Picture the patch of protein we want to hold. Greasy side chains, Met1, Phe5, Ile12 and Met17, sit among charged ones: Lys3, Arg16, Lys27, Arg31 and Lys35 are positive, while Glu24 and Glu32 are negative. A binder has to cover the grease and also answer the charges, without putting the wrong group in the wrong place. How does one small domain do both?

The target is an orphan bacterial protein, and the sequence shown may be just one domain of it. The binder is a nanobody, which reaches out with three loops, CDR1, CDR2 and CDR3. Every structure and every binding effect here is a computed estimate from models, and none has been tested at the bench. Residues are numbered straight along each chain, not by an antibody scheme.

Target sequence: MKKTFTLNHEKIKYPRMVDAAKHEVKKYLKRERNKTLPVDADYWAFDCKFGNTAEDAQVVHVAEISNSISEIEKQGLESFYVEIIARAAQRQVQDFDDEV

Starting nanobody, our first parent: QVQLQESGGGLVQAGGSLRLSCAASGSGVYILSTGWYRQAPGKEREQVAGINYWGITYYADSVKGRFTISRDNDTVYLQMNSLKPEDTAVYYCAADTNGFDPDSEYYDYWGQGTQVTVSS

The predicted pose of the binder on its target:
Amino acid sequence: MKKTFTLNHEKIKYPRMVDAAKHEVKKYLKRERNKTLPVDADYWAFDCKFGNTAEDAQVVHVAEISNSISEIEKQGLESFYVEIIARAAQRQVQDFDDEV
Amino acid sequence: QVQLQESGGGLVQAGGSLRLSCAASGSGVYILSTGWYRQAPGKEREQVAGINYWGITYYADSVKGRFTISRDNDTVYLQMNSLKPEDTAVYYCAADTNGFDPDSEYYDYWGQGTQVTVSS
């Protein structure tokens, strides 16, 4: 997901737009976590960016996204950008060459 | 009120492509999610794709990688590539004015449908 969420709407009030945006991000994450893993992967990791715009976006942990959206609402900003890229990952193991 | 008109259906050979269009008229600014459904004879109607106000998409597993939904203002498109005989159906667009889910279980407005026929 690489999306700008506009939060102003002619009909829907701002707090409801913010709540709907949070819901759509959460729903997207749930779908990505439920995708079938490749045979050599242990879990889905997420590489995320968040900002007021795509140009201002900074790396964030996936768990911080909801609070970042709440900060947008607190400032009364009209949009935000979020990037969520799923990556098949392996749990860290001791990866020594056993010829050592 | 929202009125939906599908176009772009027709006859195509297997492996071919079609582009369906769903044009909204009336109060189209109130559309929060648009879906494409299909119904083949003797089958239940199924959602194949959806797109919401923010451009978040949904695809049924049967069409992933072959179909692409997009939106340009008041028109929603379904690009259908690598078509198979099992894609033969009447295709409907539908609009939700109450929720943002691209896989909504409820749609307020429906088009009249366009026939897609894929020959082997």

In the starting model, CDR2 covers much of the grease: Trp54 spans Phe5, Met17, Ala20, Ala21 and Glu24 of the target. In CDR3, Asp101 and Asp103 pair with target lysine and arginine. We change the parent, look, and keep a mutant only if it is predicted to bind better.

## Mutant 1: Tyr30 to Glu

Tyr30 is in CDR1, where its ring rests on the target's Lys11. The replacement swaps that ring for a negative charge. The thing to know about Tyr30 to Glu is that it is predicted to leave the interaction with the target about as it was, so the parent stays. Glu30 turns to the target's His9, touching it and forming a hydrogen bond, while the binder's Tyr53 loses Met17. The new polar contact probably offsets what is lost.

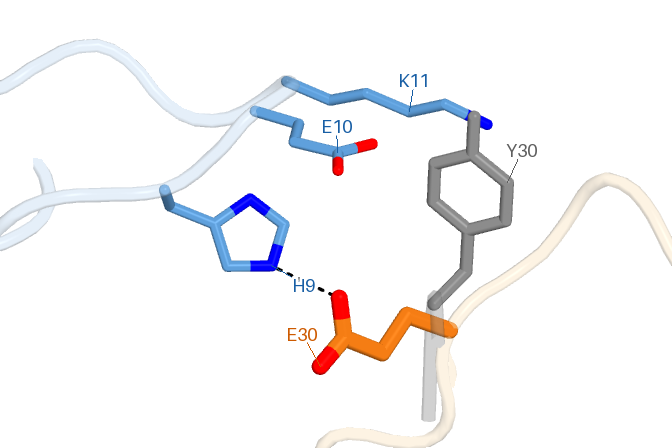
Tyr30 to Glu near target residues His9, Glu10 and Lys11, with the old side chain in gray, the new one in orange and the target in blue. Only one of the repeated predictions is pictured each time, with dashes for its possible hydrogen bonds; the discussion ignores those that don't recur across predictions.

## Mutant 2: Asn98 to Tyr

Asn98 sits in CDR3, and its backbone hydrogen-bonds to the target's Arg16. The replacement brings in a large aromatic side chain. Predicted binding by the Asn98 to Tyr variant resembles that of the running best, and the parent is unchanged. Tyr98 keeps the same backbone bond. That likely explains the quiet result, since this contact does not use the side chain.

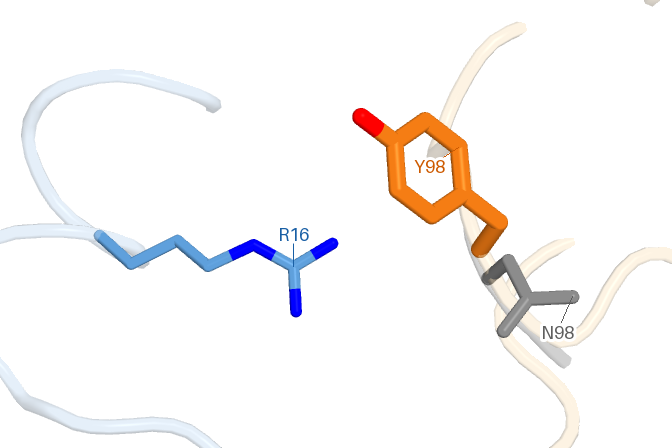
Asn98 to Tyr beside the target's Arg16.

## Mutant 3: Ile56 to Glu

Ile56, in CDR2, lies against Met1, Phe5 and Glu24 of the target. The replacement puts a negative charge there. Summary for Ile56 to Glu: a large predicted setback, and the parent stays. The model no longer settles on a placement we can trust, so there are no new contacts to read. A likely reason is that a charged group is a poor partner for greasy Met1 and Phe5.

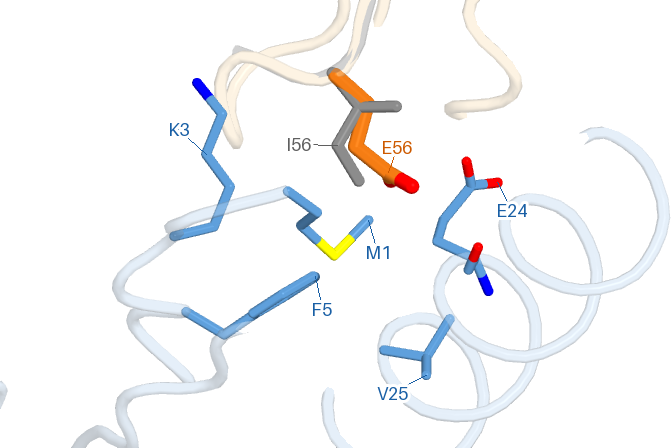
Ile56 to Glu, drawn in the parent's pose, with target residues Met1, Phe5 and Glu24 among those shown.

## Mutant 4: Phe100 to Thr

Phe100 is in CDR3, and its ring touches Ile12, Met17, Ala20 and Glu24 of the target. Threonine is smaller and more polar. Think of Phe100 to Thr as a severe downgrade to binding, as far as the model can tell; we keep the parent. Again no reliable pose emerges. Presumably threonine offers too little nonpolar surface to replace the ring.

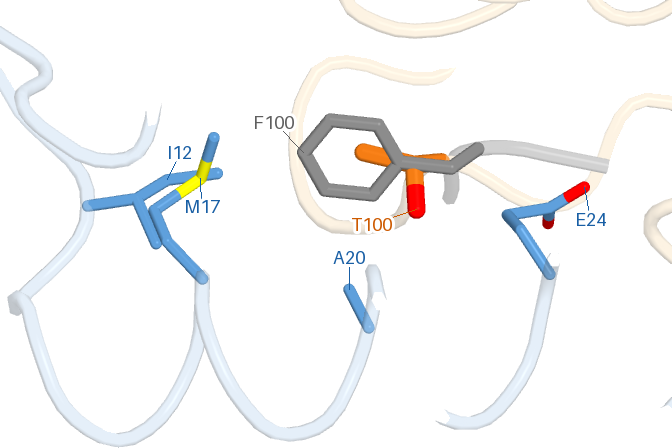
Phe100 to Thr with target residues Ile12, Met17, Ala20 and Glu24.

## Mutant 5: Asp96 to Glu

Asp96, in CDR3, has no lasting contact with the target. The replacement keeps the negative charge and lengthens the side chain. The thing to know about Asp96 to Glu is that it is predicted to strengthen the interaction with the target, and by a lot. This mutant becomes the parent.

Glu96 now forms a salt bridge with the target's Lys27 and both touches and hydrogen-bonds His23, though it sits near the like-charged Glu24. The whole pose shifts: Tyr30 gains Ile12, Leu32 gains Ala20 and Ser33 hydrogen-bonds Lys27, while Gly55 loses its backbone bond to Lys3, Ile56 loses Glu24 and Phe100 loses Met17. The extra length is probably what lets the charge reach Lys27.

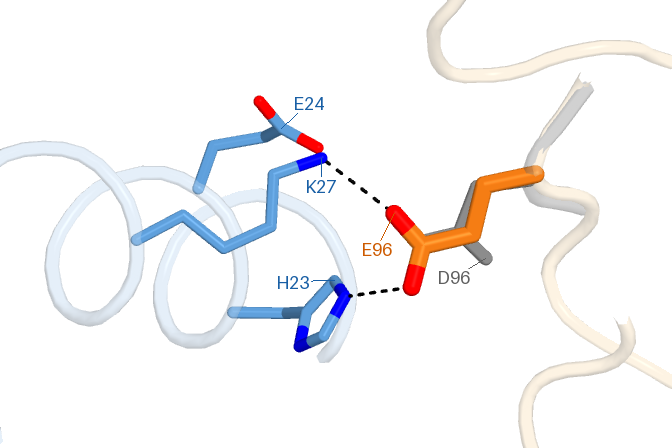
Asp96 to Glu, with the old binder laid onto the new pose, near target residues His23, Glu24 and Lys27.

## Mutant 6: Trp54 to Phe

In the new parent, Trp54 of CDR2 touches Phe5, Met17, Ala20, Ala21 and Glu24 of the target. Its side chain hydrogen-bonds the backbone of Thr6, and its own backbone bonds to Lys3. Phenylalanine is the close aromatic relative. Binding by the Trp54 to Phe variant is predicted to trail that of the running best by a wide margin, so the parent stands. Phe54 keeps the packing and the Lys3 bond but loses Thr6. Farther off, Asp101 and Tyr106 lose hydrogen bonds to Arg16 and Asp19. Phenylalanine has no polar group to bond Thr6, which is likely part of the cost.

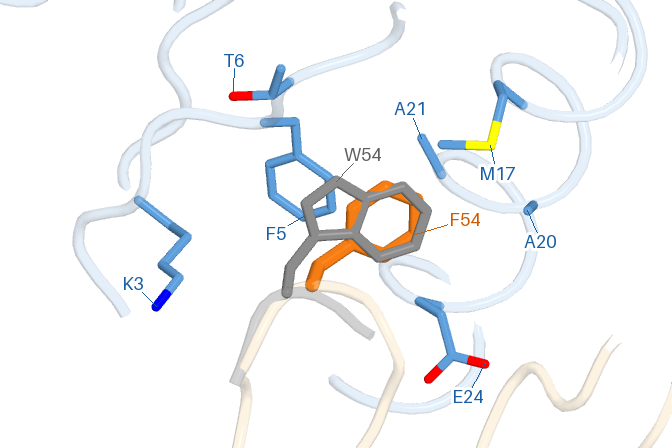
Trp54 to Phe with target residues Phe5, Thr6, Met17 and Glu24 among those drawn.

## Mutant 7: Glu96 to Trp

Glu96 has just met Lys27 and His23 of the target. The replacement trades its charge for a broad ring. Summary for Glu96 to Trp: a predicted setback, and the parent holds. Trp96 packs against Ala20 and His23, but the salt bridge is gone. Leu32 also loses Ala20, and Asp101 and Tyr106 lose their bonds to Arg16 and Asp19. The likely reason is simple: tryptophan has no charge to offer Lys27.

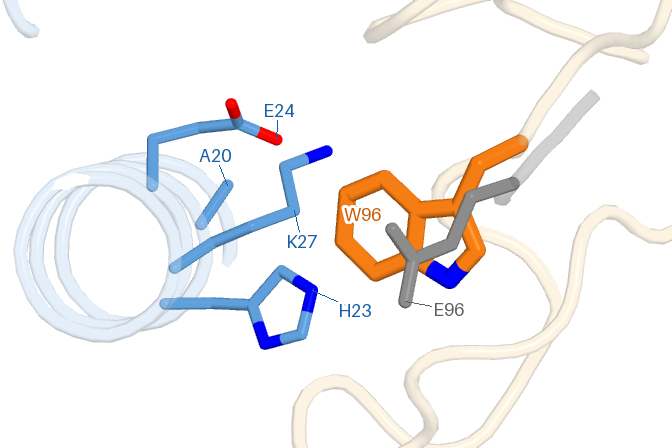
Glu96 to Trp near target residues Ala20, His23, Glu24 and Lys27.

## Mutant 8: Ile56 to Pro

Back to Ile56, which now covers Met1, Lys3 and Phe5 of the target. Proline is also nonpolar, but smaller. Think of Ile56 to Pro as a downgrade to predicted binding; it is not carried forward. Pro56 only grazes Lys3. Elsewhere Leu32 loses Ala20, Ser33 loses its bond to Lys27, and Glu96 no longer packs against His23. Proline probably leaves too much of the greasy surface uncovered.

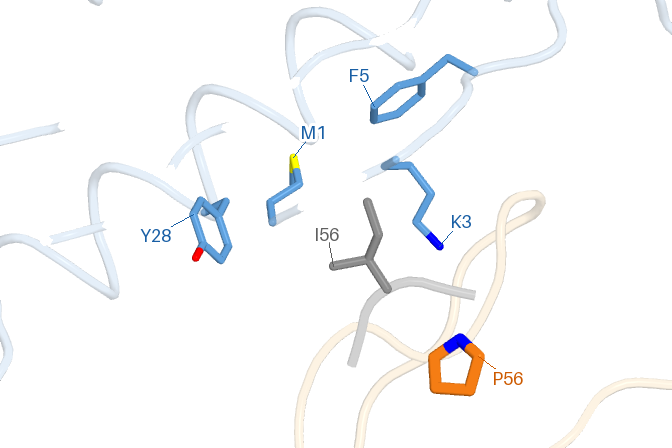
Ile56 to Pro with target residues Met1, Lys3, Phe5 and Tyr28.

## Mutant 9: Tyr58 to Glu

Tyr58, in CDR2, lies against the target's Arg31. The replacement offers that arginine a negative charge. The thing to know about Tyr58 to Glu is that it is predicted to weaken the interaction with the target severely. The parent remains. Yet Glu58 still touches Arg31 and gains a salt bridge to it. The binder's Gln47 loses its hydrogen bond to the same arginine, but the contacts do not really explain so large a drop.

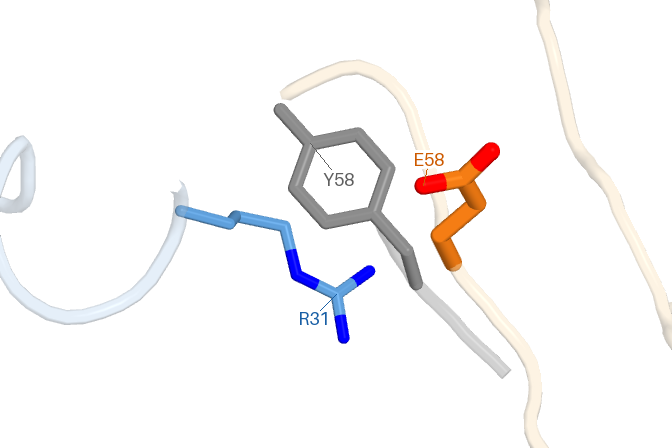
Tyr58 to Glu beside the target's Arg31.

## Mutant 10: Tyr30 to Phe with Glu96 to Asp

Two replacements arrive together. Tyr30 touches the target's Ile12; Glu96 holds Lys27 and His23. Binding by the double variant is predicted to fall far short of the running best, so the parent is kept. The pose shifts. Phe30 moves to Glu10 and Lys11, and Asp96 has no lasting contact. Leu32 trades Ala20 for His9, Gly55 and Ile56 regain Lys3 and Glu24, and Ser33 and Gln47 lose their bonds to Lys27 and Arg31. The shorter acid probably fails to reach Lys27, as in the starting design, but Phe30's share is not separated.

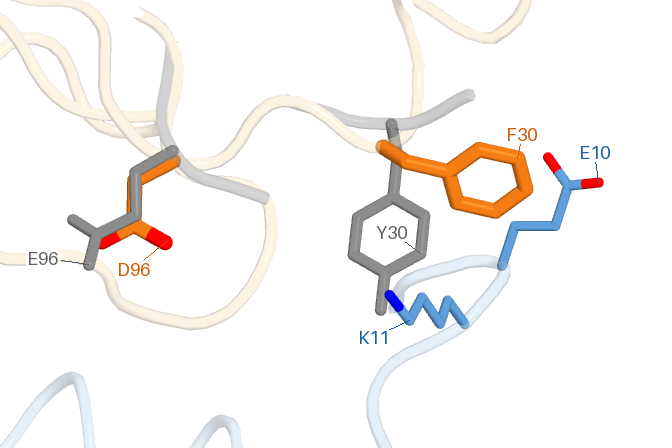
Tyr30 to Phe with Glu96 to Asp, the old binder laid onto the new pose, near target residues Glu10 and Lys11.

## Mutant 11: Glu96 to Asp with Tyr106 to Phe

The same shortening at 96 comes with a new partner. Tyr106, in CDR3, hydrogen-bonds the target's Asp19 and packs against His23; phenylalanine keeps the ring and drops the hydroxyl. Summary for this pair: a large predicted setback, with no change of parent. The pose shifts, and neither new side chain keeps a lasting contact. Tyr30, Leu32 and Ser33 lose Ile12, Ala20 and Lys27, while Gly55 regains Lys3 and Phe100 gains Ile12 and Met17. Losing the reach to Lys27 likely matters again, but the pair cannot be split.

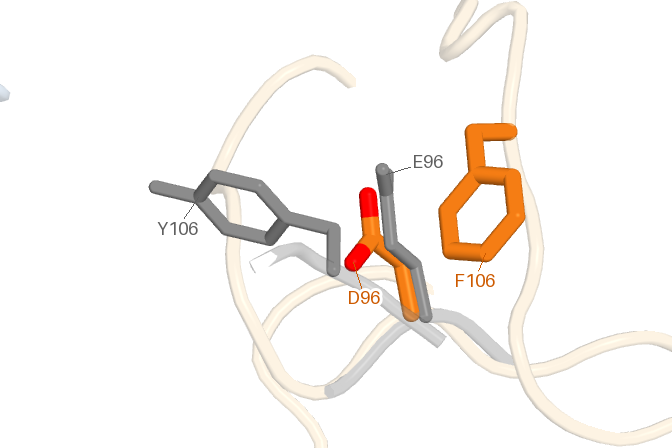
Glu96 to Asp with Tyr106 to Phe, the old binder laid onto the new pose; no target residue is drawn.

## Mutant 12: Tyr58 to Gly

Here Tyr58, still resting on the target's Arg31, loses its side chain altogether. Think of Tyr58 to Gly as a predicted downgrade to binding; the parent stays. Gly58 only skims Arg31. The binder's Asp61 does gain contact with Lys35 and a hydrogen bond to the backbone of Thr36, evidently not enough. With no side chain, glycine probably cannot cover the arginine.

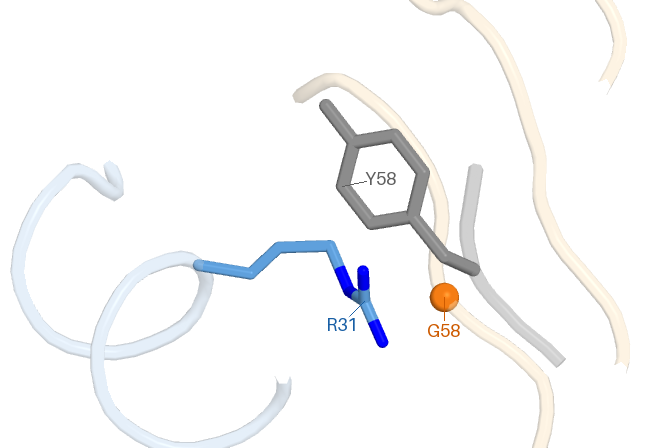
Tyr58 to Gly beside the target's Arg31.

## Mutant 13: Leu32 to Ile

Leu32, in CDR1, packs against the target's Ala20. Isoleucine has the same size and the same greasy character. The thing to know about Leu32 to Ile is that it is predicted to leave the interaction with the target nearly untouched, and the parent does not change. Ile32 keeps Ala20 and adds Glu24. Like has replaced like, which is probably the whole story.

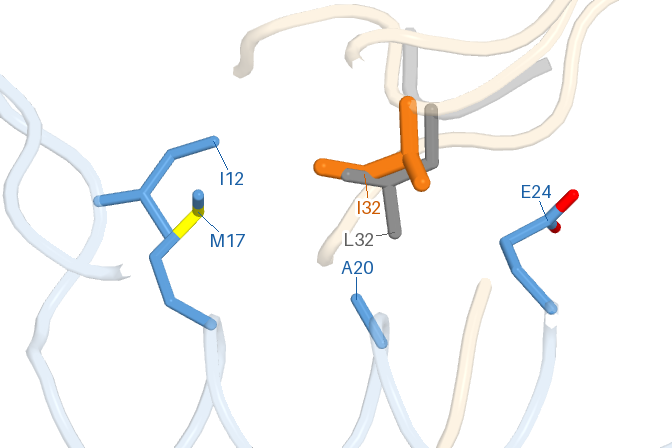
Leu32 to Ile with target residues Ile12, Met17, Ala20 and Glu24.

## Mutant 14: Trp54 to Leu

Trp54 again, with its broad packing and its bond to the backbone of Thr6. This replacement is greasy but has no ring. Predicted binding by the Trp54 to Leu variant trails that of the running best by a long way, and the parent stays. Leu54 keeps the backbone bond to the target's Lys3 but packs only against Phe5, and Tyr53 loses His9. Leucine is likely too small to span the patch, and it cannot bond Thr6.

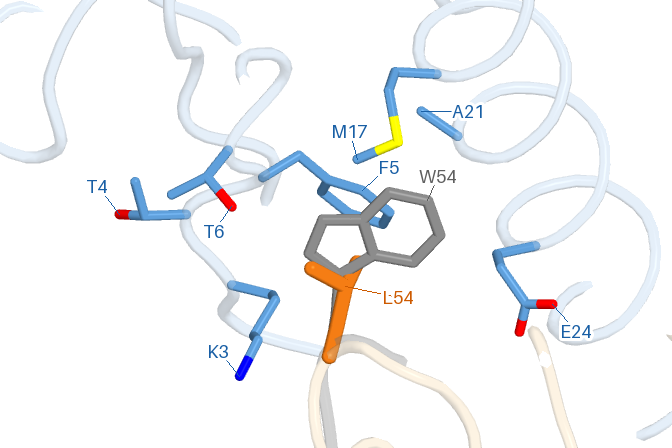
Trp54 to Leu with target residues Phe5, Thr6, Met17 and Glu24 among those drawn.

## Mutant 15: Asn98 to Leu

In the current parent, the side chain of Asn98 hydrogen-bonds the backbone of the target's Arg16. Leucine cannot do that. Summary for Asn98 to Leu: a predicted improvement, and this mutant becomes the parent. Leu98 packs against Arg16 instead. Nearby, Leu32 gains Glu24, Phe100 gains Ile12, and the backbone of Ser104 bonds to Arg16. These added contacts probably outweigh the lost bond.

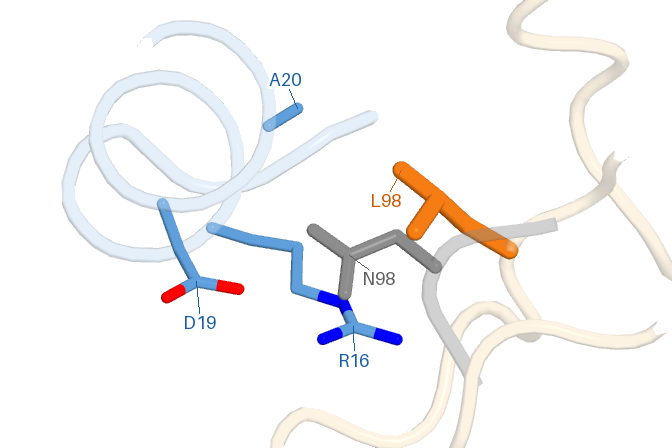
Asn98 to Leu near target residues Arg16, Asp19 and Ala20.

## Mutant 16: Tyr30 to Phe with Tyr58 to Asp

Both positions are familiar: Tyr30 touches the target's Ile12, and Tyr58 rests on Arg31. One replacement removes a hydroxyl; the other trades a ring for a short acid. Think of the pair as a predicted upgrade to binding, and as the new parent. Phe30 now covers His9, Ile12 and Met17. Asp58 stays on Arg31 and forms a salt bridge with Lys35, despite the like charge of Glu32 nearby. Tyr59 gains a backbone bond to Lys35, and Tyr106 loses one to Asp19. The acid's pairing with Lys35 may well help, but the two replacements were never separated.

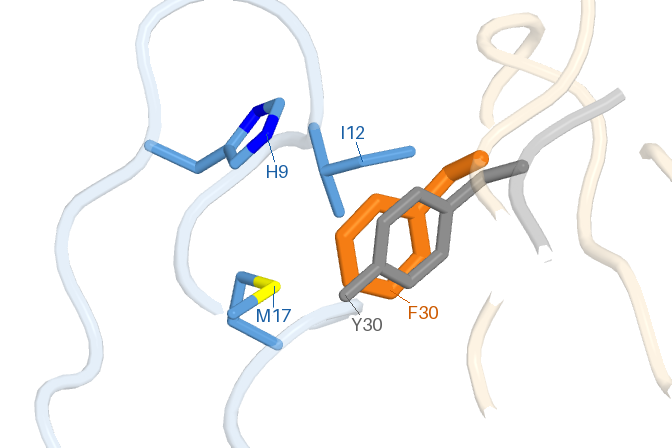
Tyr30 to Phe, one of this mutant's two replacements, with target residues His9, Ile12 and Met17.

## Mutant 17: Trp54 to Val with Glu96 to Ser

Now two central contacts change at once: Trp54 on its greasy patch and Glu96 on the target's Lys27 and His23. The thing to know about this pair is that it is predicted to weaken the interaction with the target drastically; the parent stays. Val54 reaches only Phe5, and Ser96 holds nothing steadily. Gly55 gains a backbone bond to Lys3, but Leu32 loses Ala20 and Glu24, and Gln47 loses its bond to Arg31. Valine is small and serine uncharged, so both probably cost something, in unknown shares.

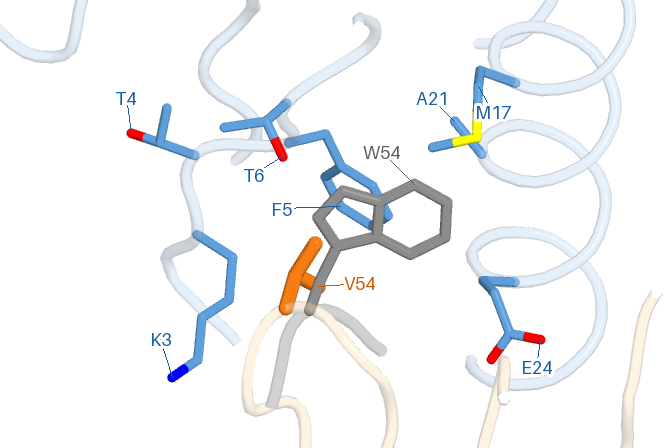
Trp54 to Val, one of this mutant's two replacements, with target residues Phe5, Thr6, Met17 and Glu24 among those drawn.

## Mutant 18: Tyr53 to Ile

Tyr53, in CDR2, sets its ring against His9 and Met17 of the target. Isoleucine is greasy but not aromatic. Binding by the Tyr53 to Ile variant is predicted to trail that of the running best, and the parent is retained. Ile53 just brushes Met17. Phe30 also loses Met17, and Asp61 loses its bond to the backbone of Thr36, while Tyr106 regains Asp19. The smaller side chain probably cannot replace the ring's contact.

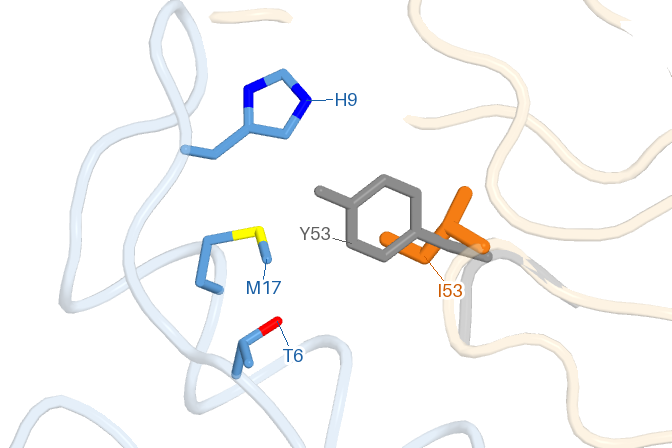
Tyr53 to Ile with target residues Thr6, His9 and Met17.

## Where we land

The overall best is the mutant with Tyr30 to Phe and Tyr58 to Asp, built on Asp96 to Glu and Asn98 to Leu. It is predicted to bind far better than the starting design.

Final design: QVQLQESGGGLVQAGGSLRLSCAASGSGVFILSTGWYRQAPGKEREQVAGINYWGITDYADSVKGRFTISRDNDTVYLQMNSLKPEDTAVYYCAAETLGFDPDSEYYDYWGQGTQVTVSS

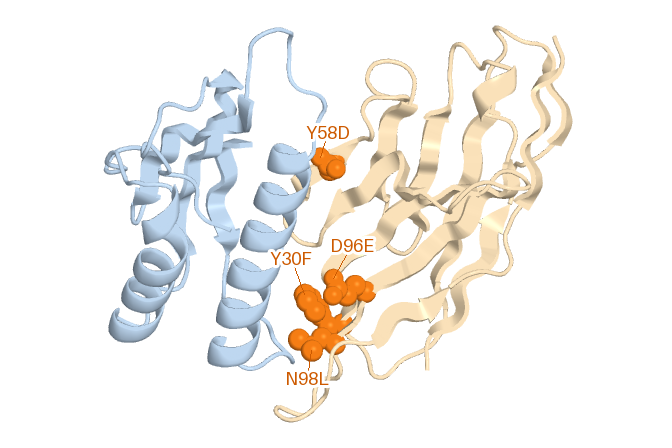
The whole final complex, target in pale blue and binder in pale orange, with the side chains that differ from the start as orange spheres.

## What this target wants

The predictions favor a large aromatic anchor at 54, with a polar group that can bond Thr6. Tryptophan does this; phenylalanine and leucine both fall far behind. Around it, they favor a nonpolar side chain at 56 that is broad enough to cover Met1 and Phe5, so avoid glutamate and proline there. Keep tyrosine at 53 rather than isoleucine. Phenylalanine at 100 looks important too, though only threonine was tried, and only in the starting design.

At 96, the predictions favor an acid long enough to reach Lys27. Glutamate does; aspartate does not, and tryptophan gives up the charge. Position 58 is subtler. Aspartate is accepted, but only alongside Phe30, while glutamate and glycine are predicted to hurt. An acid near Arg31 and Lys35 is therefore no guarantee.

Other positions are more forgiving. Leucine and isoleucine serve equally at 32. Position 30 tolerates glutamate, and its phenylalanine was only tried in pairs. At 98, tyrosine changes little and leucine helps. Tyr106 is best left alone for now, since its one replacement came with another.

In short, cover the grease with broad, nonpolar side chains, meet Lys27 with a long acid, and avoid shrinking the anchors or burying a charge against Met1 and Phe5.